Interviewer: The target is 1,4-dihydroxy-6-naphthoate synthase from Paenibacillus, possibly just one domain of it, and the binder is an antibody Fv.

Target sequence: MLLDEIDLFCKMFIDTDAGYEEVAQYVSESIDGKRGRWVISSPCCAIYLRGNDEFDESKRLEHPCGFLFSRYYLDIEPNEGIDSYFYIACISKLLVDLRDSGCRAVAACDFEQMLT

Starting design: VH: EVKLHQSGAELVNPGASVKISCKAPGYKSTVLPLEWVKQRPGHGLEWIGEIDVGENEINYNEKFKDKATFTADTSSNTAYMQLSSLTSDDSAVYYCAKAPQYYWGQGTTVTVSS VL: DIELTQSPSSMYASLGERVTITCKASQDIQDILNWFQQKPGKSPKTLIYHTDYLKDGVPSRFSGSGSGQDYSLIISSLEFEDMGIYYCLQDYANPATFGGGTKLELK

Co-folded model of the target and the binder:
């Protein structure tokens, strides 16, 4: 598989009872990010934390697609010119750190199999 | 690499409205947060507001909330800004830019004739 | 609104000179400060975003630094093509605000 041909954009669903500001803090700490109004940016990527309009408390734990009903999601874009393996490692770390903070986190992207 | 293309120059009468487009042809991500900026001749830059084309979420500078209206067409990655009730103070170059790296459009000159 | 004060408002500098332009915010903006260059009749061009991230394709003689309320754009060795007006922008808070600009002319 040629990484240069993979779409590196990633959507990551985050289910948690934590508020928006708390989740934004988890994300910014994980990637050593600088947080603006809409974006958390780092040397590897830009991340947008969004409330999920499809949030559904009764469905969010259902298998196999309950994650689609998570409270939040991240839209993640690579920085221009970033090394793909470095970027994927950043996303893997973010996924682990969110789970360690008590969130249910699921990445939806073309490189899911390369994440821990 | 993001390439933003804006609609062409406008010459309009006072009191009219104008609609400026900003598109990112070939842009692959659903994340397209676009900033709108005004520059009058001989003046600096002013932030008008922003729209996320993918999520259709909008923030206005309060100064412009009654002047500018943002819309978007997600399927074409196009944002629009409508300026209403035009006066000579609205004569300016208007830019769009994609945050957070700020890839700038080429600008759209609006001239309000007297 | 967060006010950005750029200094100097204008300056002359020689080729090869180190140039520093400053931007002071009226409150802490958490490093969310950007630098643009604008030439007459052209769109702004991004140099630095979020204090010190160099935009891809921008020459390495440009750098940014700062924290809190105090930020700087540095040109390590001035080139002919660096003439123009430089603006800072904070996009930390709504509304985003620009500095008043710094006009840089070669001597």
């Amino acid at each position: 598989m040629l990484l240069d041909e993979i779409d590196l954009f990633c959507k990551m669903f985050i289910d948690t009872d934590a508020g928006y500001e708390e989740v934004a803090q988890y994300v910014s700490e994980s990637i050593d990010g600088k947080r603006g109004r809409w974006v958390i940016s780092s040397p590897c990527c830009a991340i947008y934390l969004r409330g999920n309009d499809e949030f559904d408390e009764s469905k969010r734990l259902e298998h196999p697609c309950g994650f689609l009903f998570s409270r939040y999601y991240l839209d993640i874009e690579p920085n221009e010119g970033i090394d793909s393996y470095f970027y994927i490692a950043c996303i893997s770390k973010l996924l682990v750190d969110l789970r360690d903070s008590g969130c249910r986190a699921v990445a939806a992207c073309d490189f899911e199999q390369m994440l821990t | 690499e993001v390439k933003l293309h804006q609609s062409g120059a406008e010459l309009v009468n006072p009191g009219a409205s104008v609609k400026i487009s900003c598109k990112a042809p070939g842009y692959k991500s659903t994340v397209l947060p676009l900033e709108w900026v005004k520059q009058r001749p001989g003046h600096g830059l002013e932030w008008i507001g922003e729209i996320d084309v993918g999520e259709n979420e909008i923030n206005y500078n309060e100064k412009f909330k009654d002047k500018a209206t943002f819309t978007a067409d997600t399927s074409s990655n196009t944002a629009y800004m409508q300026l209403s009730s035009l006066t000579s103070d609205d004569s300016a170059v208007y830019y769009c830019a994609k945050a957070p790296q700020y890839y700038w459009g080429q600008g759209t000159t609006v001239t309000v004739s007297s | 609104d967060i006010e950005l004060t750029q200094s100097p408002s204008s300056m002359y500098a020689s080729l090869g000179e180190r140039v520093t332009i400053t931007c002071k915010a009226s409150q802490d903006i958490q490093d969310i400060l950007n630098w643009f260059q604008q030439k007459p009749g052209k769109s702004p061009k991004t140099l630095i975003y979020h204090t010190d991230y160099l935009k891809d394709g921008v020459p390495s003689r440009f750098s940014g630094s700062g924290s809190g309320q105090d930020y700087s754009l540095i040109i390590s060795s001035l080139e002919f093509e660096d003439m123009g007006i430089y603006y800072c922008l904070q996009d930390y808070a709504n509304p985003a605000t620009f500095g008043g600009g710094t006009k840089l002319e070669l001597k």

Where does the antibody sit?

Designer: On strands carrying the target's Val39, Ser41, Ala46, Tyr48, Arg50, Asp75 and Glu77, and on loops that include Phe9, Lys34, Arg37, Trp38 and Glu80. H: and L: mark the antibody's heavy and light chains, each numbered sequentially, and unprefixed residues are the target's. All structures and outcomes here are computed, not measured.

Interviewer: How does the first candidate, H:p.Glu50Asp in CDR-H2, fare?

Designer: It comes out ahead in the prediction and becomes the working design. The shorter acid keeps the salt bridge to Arg37 and the contact with Trp38, while L:Asp91 trades a backbone hydrogen bond to Arg37 for a salt bridge. Shortening may let the two acids share that arginine better.

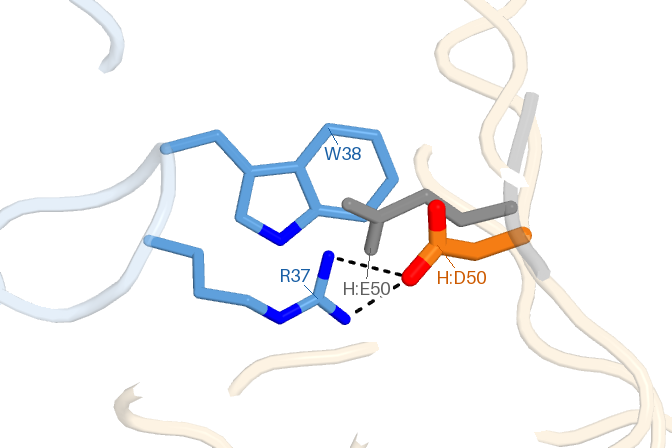
H:p.Glu50Asp beside Arg37 and Trp38, with the old side chain gray, the new one orange and target residues blue. The close-ups each come from a single predicted structure, whose polar contacts are dashed; the discussion ignores those that don't recur across predictions.

Interviewer: What about H:p.Ile51Ser/L:p.Asp91Met?

Designer: It scores far below the working design. H:51 only grazes Trp38 either way, but methionine cannot keep the L:91 salt bridge to Arg37, and H:Glu35 loses its own. Leaving Arg37 short of acidic partners is the likelier cause.

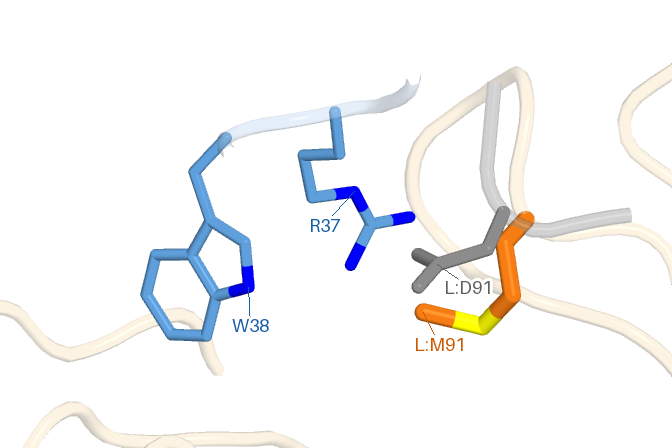
L:p.Asp91Met with Arg37 and Trp38.

Interviewer: And H:p.Asp52Asn/L:p.Asp91Gly?

Designer: Far behind in the prediction. H:Asn52 rests against Trp38 instead of pairing with Arg50, and L:Gly91 offers Arg37 only a backbone hydrogen bond. Both arginines lose a countercharge, so the cost cannot be assigned to either edit.

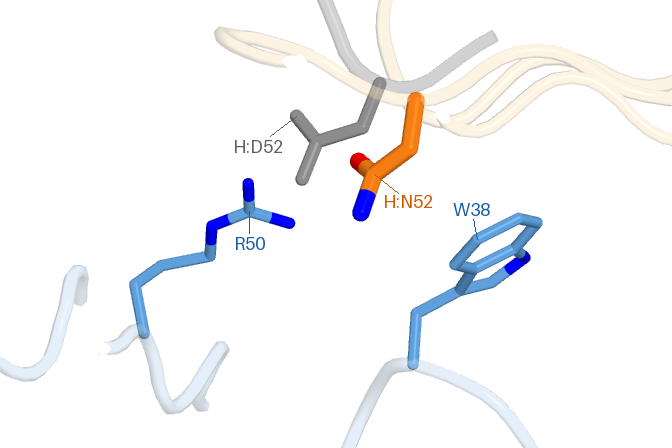
H:p.Asp52Asn with Trp38 and Arg50.

Interviewer: What does H:p.Pro100Arg do in CDR-H3?

Designer: It scores far below the working design. Arginine still touches Val39 and Ala46, as proline does, and also reaches Tyr48, so the contacts don't explain the drop. This nonpolar patch may prefer a compact, rigid ring to a long, charged chain.

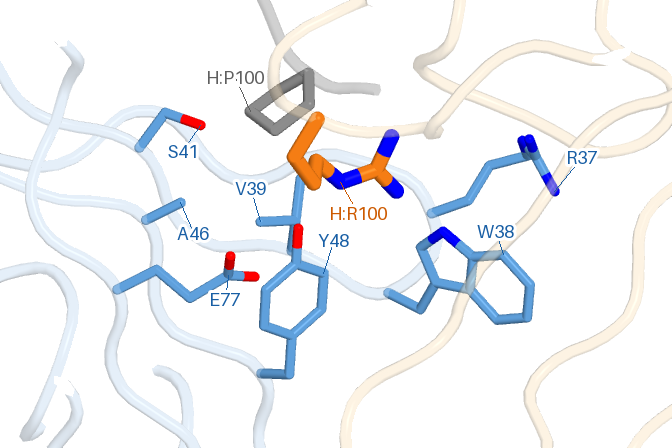
H:p.Pro100Arg among Arg37, Trp38, Val39, Ser41, Ala46, Tyr48 and Glu77.

Interviewer: Next is H:p.Lys28Tyr/H:p.Asp50Glu.

Designer: That comes out behind in the prediction. H:Lys28 lies against Asp7, whereas tyrosine merely brushes Glu77. Restoring H:Glu50 again leaves L:Asp91 with a backbone hydrogen bond to Arg37 in place of the salt bridge, consistent with a preference for the shorter acid.

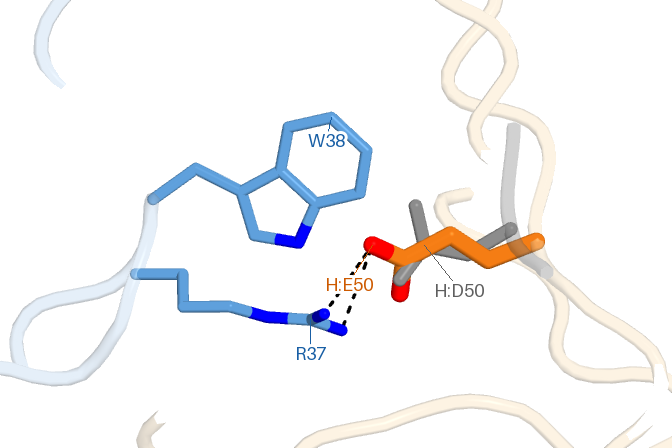
H:p.Asp50Glu with Arg37 and Trp38.

Interviewer: How about H:p.Thr30Tyr/H:p.Gln101Leu?

Designer: It scores far below the working design, and the complex cannot be placed reliably. H:Thr30 has no consistent contact to lose, while H:Gln101 hydrogen-bonds to Asn79, which a leucine side chain cannot do. Without a trustworthy structure, the cause stays open.

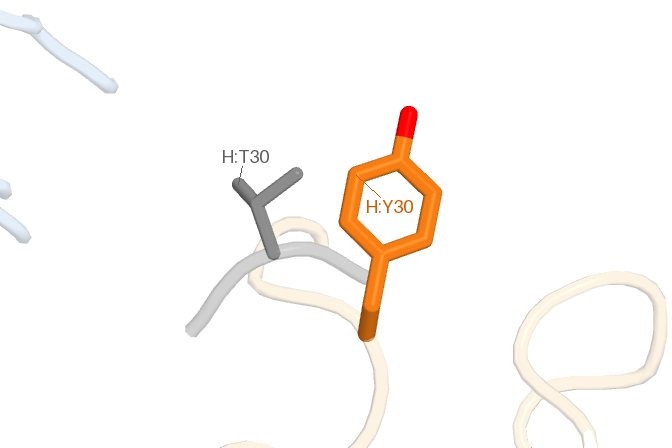
H:p.Thr30Tyr laid onto the earlier design's pose, with no target residue near enough to draw.

Interviewer: And H:p.Val31Arg/H:p.Glu35Trp?

Designer: The pair falls behind in the prediction. H:Arg31 keeps Phe9 and pairs with Asp7, but gives up valine's packing against Tyr48 and Asp75. H:Trp35 touches Trp38 in place of a salt bridge to Arg37. The new contacts apparently don't repay the old.

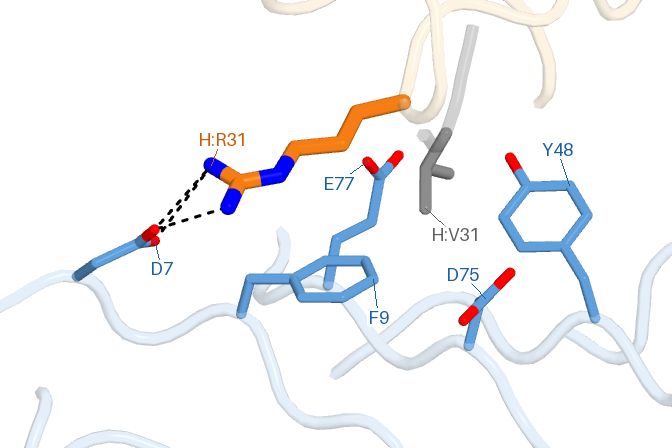
H:p.Val31Arg with Asp7, Phe9, Tyr48, Asp75 and Glu77.

Interviewer: What happens with H:p.Asn59Lys/H:p.Pro100Leu?

Designer: It scores below the working design. H:59 loses a marginal touch on Arg37, and leucine fails to hold proline's contacts with Val39 and Ala46. That suggests shape matters at H:100, beyond being nonpolar.

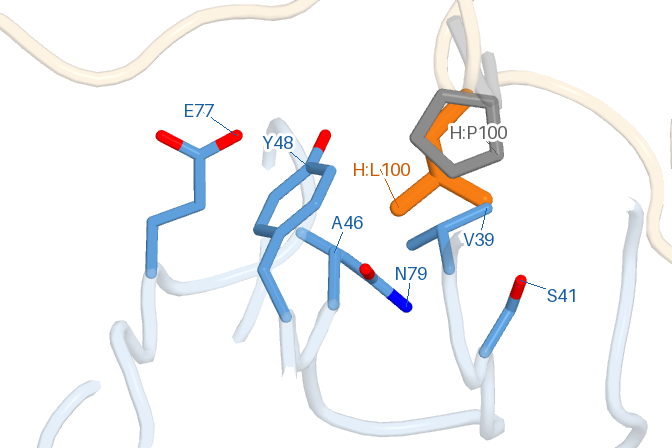
H:p.Pro100Leu with Val39, Ser41, Ala46, Tyr48, Glu77 and Asn79.

Interviewer: What of L:p.Asp56Asn/L:p.Tyr92Trp?

Designer: It scores above the working design and replaces it. L:Asn56 still lies against Glu80, without aspartate's like charge, while either aromatic at L:92 only skims Arg35 and Arg37. Relief of repulsion is plausible, though not isolated. The gain comes despite losing the H:Glu35 salt bridge to Arg37 and the H:Tyr103 hydrogen bond to Glu80.

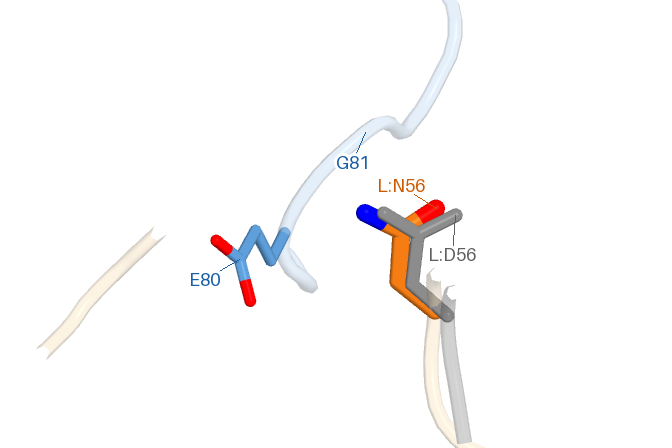
L:p.Asp56Asn with Glu80 and Gly81.

Interviewer: Then L:p.Ile32Asn/L:p.Asn56Asp?

Designer: Behind in the prediction. L:Ile32 lies along Lys34, Arg35 and Gly36, and asparagine exchanges that packing for a hydrogen bond to the Arg35 backbone. L:Asp56 returns an acid near Glu80 and hardly touches it. Either edit could be responsible.

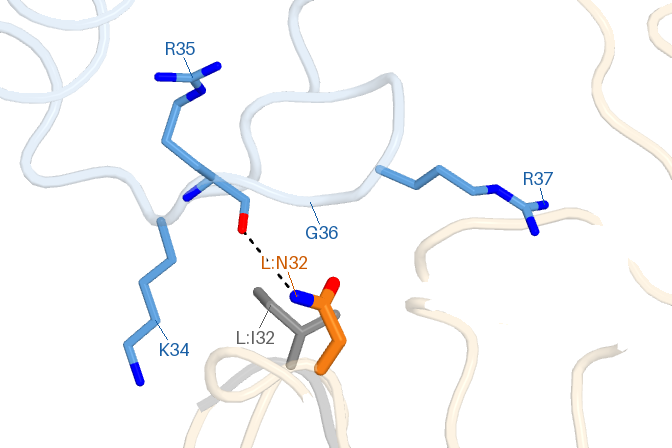
L:p.Ile32Asn along Lys34, Arg35, Gly36 and Arg37.

Interviewer: How does L:p.Tyr53Asp/L:p.Asn56Lys do?

Designer: It scores far below the working design. L:Tyr53 covers Lys34, Ser41, Ser42 and Pro43 and hydrogen-bonds to the Ser41 backbone, whereas aspartate offers only a salt bridge to Lys34. L:Lys56 touches Gly81 rather than pairing with Glu80. Losing the ring's broad surface probably matters.

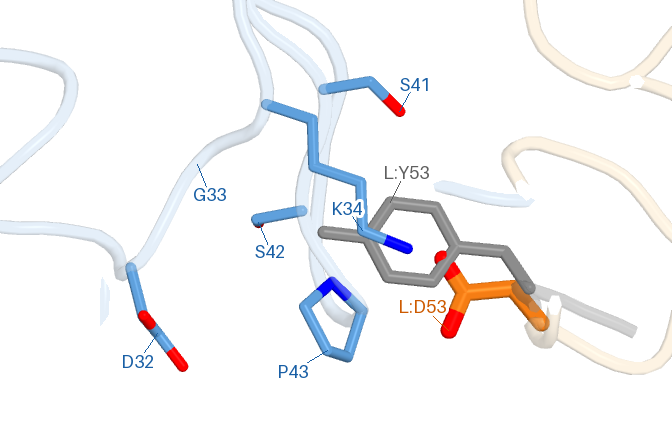
L:p.Tyr53Asp with Asp32, Gly33, Lys34, Ser41, Ser42 and Pro43.

Interviewer: And H:p.Pro100Ala/L:p.Ala93Gly?

Designer: This candidate comes out behind in the prediction. In the working design H:Pro100 meets Val39, Ser41 and Ala46, but alanine reaches only Val39, perhaps underfilling the space. L:93 remains at the fringe of Arg37.

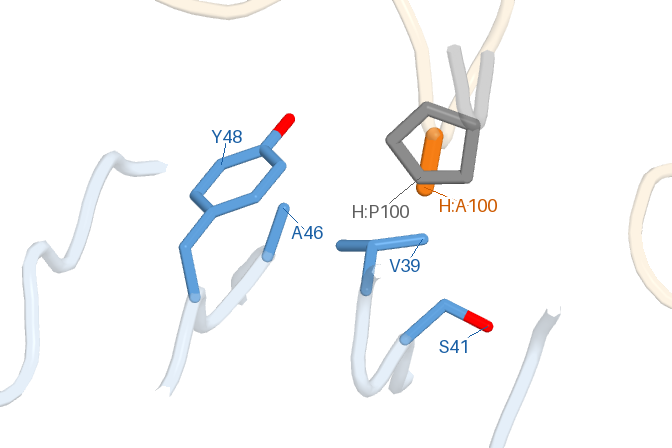
H:p.Pro100Ala with Val39, Ser41, Ala46 and Tyr48.

Interviewer: What about H:p.Asp50Asn alone?

Designer: It scores far below the working design. The amide loses the salt bridge to Arg37 and most of the contact with Trp38, and L:Asp91 loses its salt bridge too. Since the size hardly changes, this points strongly to the negative charge.

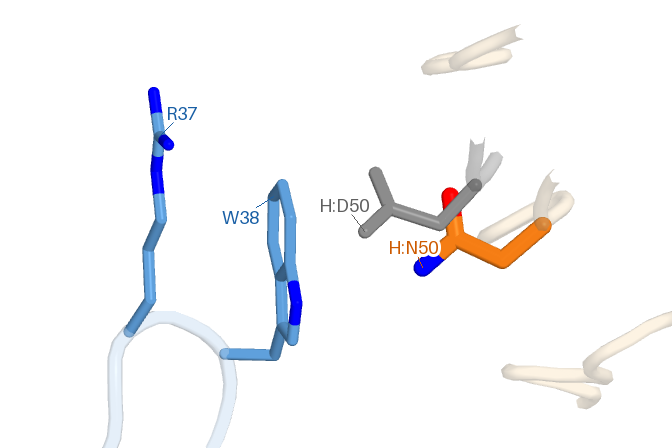
H:p.Asp50Asn with Arg37 and Trp38.

Interviewer: And L:p.Tyr49Ile/L:p.Asn94Met?

Designer: Far behind in the prediction. The framework residue L:Tyr49 hydrogen-bonds to Asn79, while isoleucine makes no lasting contact, and neighbouring L:His50 and L:Tyr53 lose contacts with Ser41. L:94 stays peripheral, so the tyrosine is the likelier loss.

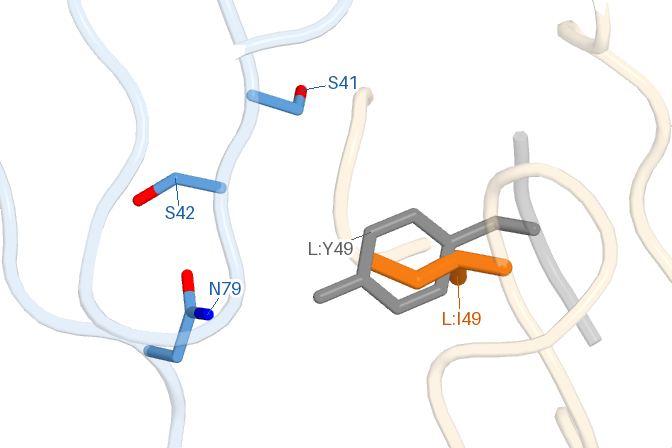
L:p.Tyr49Ile with Ser41, Ser42 and Asn79.

Interviewer: What comes of H:p.Ser29Thr/L:p.Asp52Glu?

Designer: It scores below the working design. Threonine keeps Phe9 but loses serine's packing and hydrogen bond with Glu77, which may be the cost. L:Glu52 keeps the salt bridge to Lys34 and adds packing, yet the pair gains nothing overall.

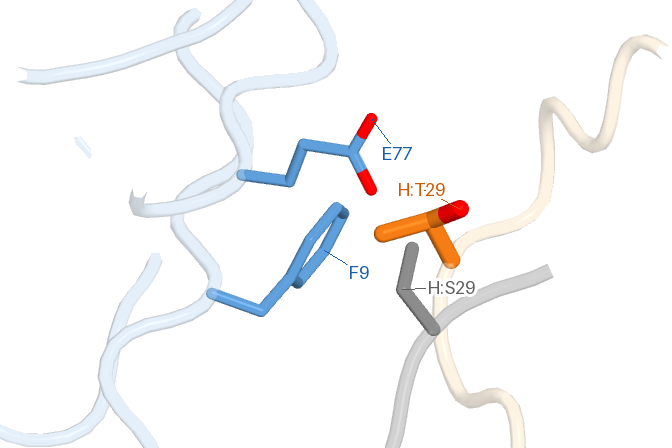
H:p.Ser29Thr with Phe9 and Glu77.

Interviewer: How about H:p.Pro33Ile/L:p.Asp31Glu?

Designer: It comes out ahead in the prediction and is carried forward. H:Ile33 packs against Trp38 and Tyr48, as proline does, and the longer L:Glu31 adds a salt bridge to its contact with Lys34. CDR-H1 also resettles: H:Lys28 pairs with Asp7 and H:Thr30 hydrogen-bonds to Arg50 and Asp75, while H:Tyr27 lets go of Glu77 and H:Ser29 of Phe9. Either edit, or both, could supply the gain.

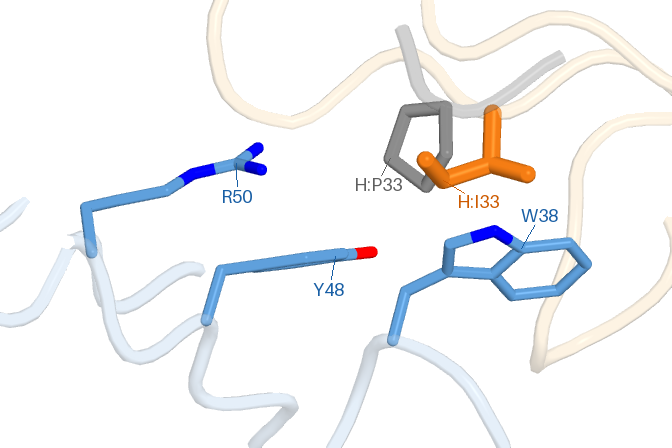
H:p.Pro33Ile with Trp38, Tyr48 and Arg50.

Interviewer: And L:p.Asn94Asp?

Designer: It comes out about level in the prediction, so the working design keeps asparagine. Both residues scarcely reach Arg37, and an acid there forms no salt bridge.

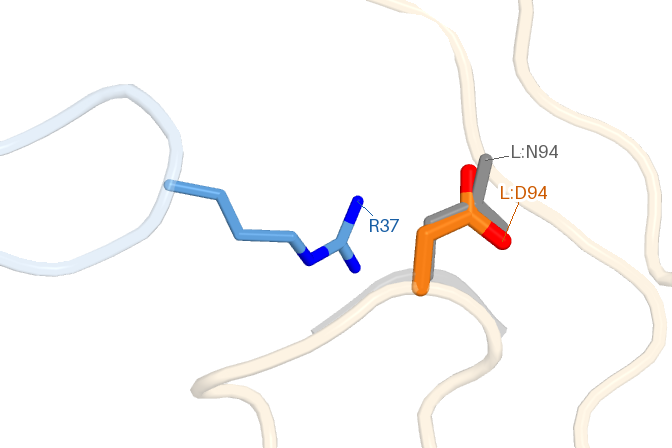
L:p.Asn94Asp with Arg37.

Interviewer: What about L:p.Glu31Ile/L:p.Asp52Arg?

Designer: It scores far below the working design, with no dependable placement of the complex. Both original acids pair with Lys34. Removing them and putting a positive charge nearby plausibly turns attraction into repulsion.

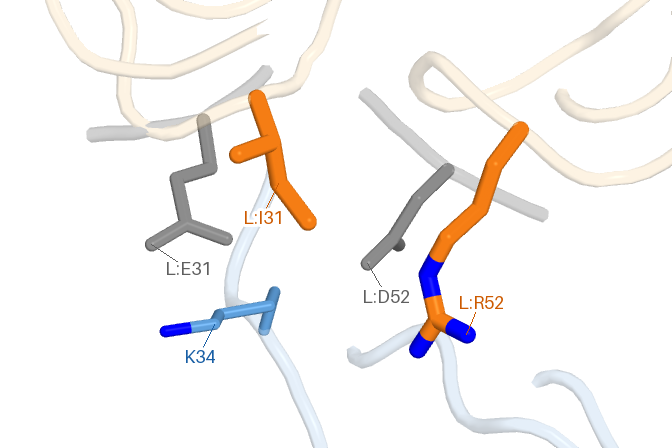
L:p.Glu31Ile/L:p.Asp52Arg with Lys34.

Interviewer: Which design is best overall?

Designer: The one carrying H:p.Pro33Ile/H:p.Glu50Asp/L:p.Asp31Glu/L:p.Asp56Asn/L:p.Tyr92Trp. It scores far above the start, with a confidently predicted interface, though whether it really binds is unknown.

Final design: VH: EVKLHQSGAELVNPGASVKISCKAPGYKSTVLILEWVKQRPGHGLEWIGDIDVGENEINYNEKFKDKATFTADTSSNTAYMQLSSLTSDDSAVYYCAKAPQYYWGQGTTVTVSS VL: DIELTQSPSSMYASLGERVTITCKASQDIQEILNWFQQKPGKSPKTLIYHTDYLKNGVPSRFSGSGSGQDYSLIISSLEFEDMGIYYCLQDWANPATFGGGTKLELK

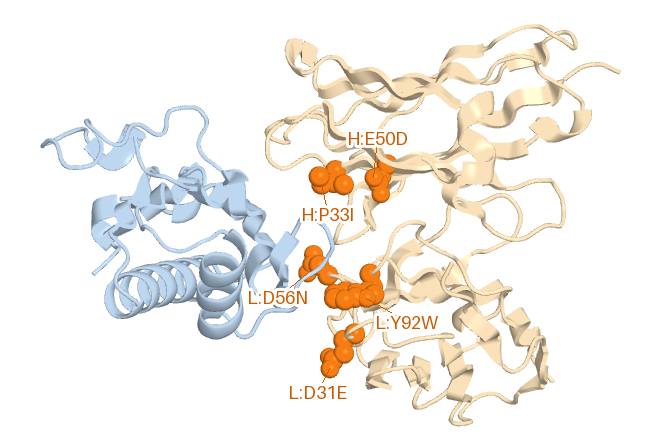
The whole final complex, target pale blue and binder pale orange, with side chains that differ from the start as orange spheres.

Interviewer: So what does this target want from a binder?

Designer: The predictions favor acids facing its basic residues. The clearest case is H:50 against Arg37, where aspartate beats glutamate and far outdoes asparagine. Mostly on the evidence of paired edits, they also favor keeping L:Asp91 by Arg37, H:Asp52 by Arg50, and L:Glu31 and L:Asp52 by Lys34. Beside Glu80, neutral L:Asn56 is preferred.

For packing, they favor H:Pro100 over Val39 and Ala46, H:Val31 and H:Ile33 around Tyr48, L:Ile32 along the Lys34 loop, and L:Tyr53 across Ser41 to Pro43. Hydrogen bonds from L:Tyr49 and H:Gln101 to Asn79 look worth keeping. They disfavor neutralizing or reversing the paired acids, replacing H:Pro100, and trading broad packing for a lone polar contact.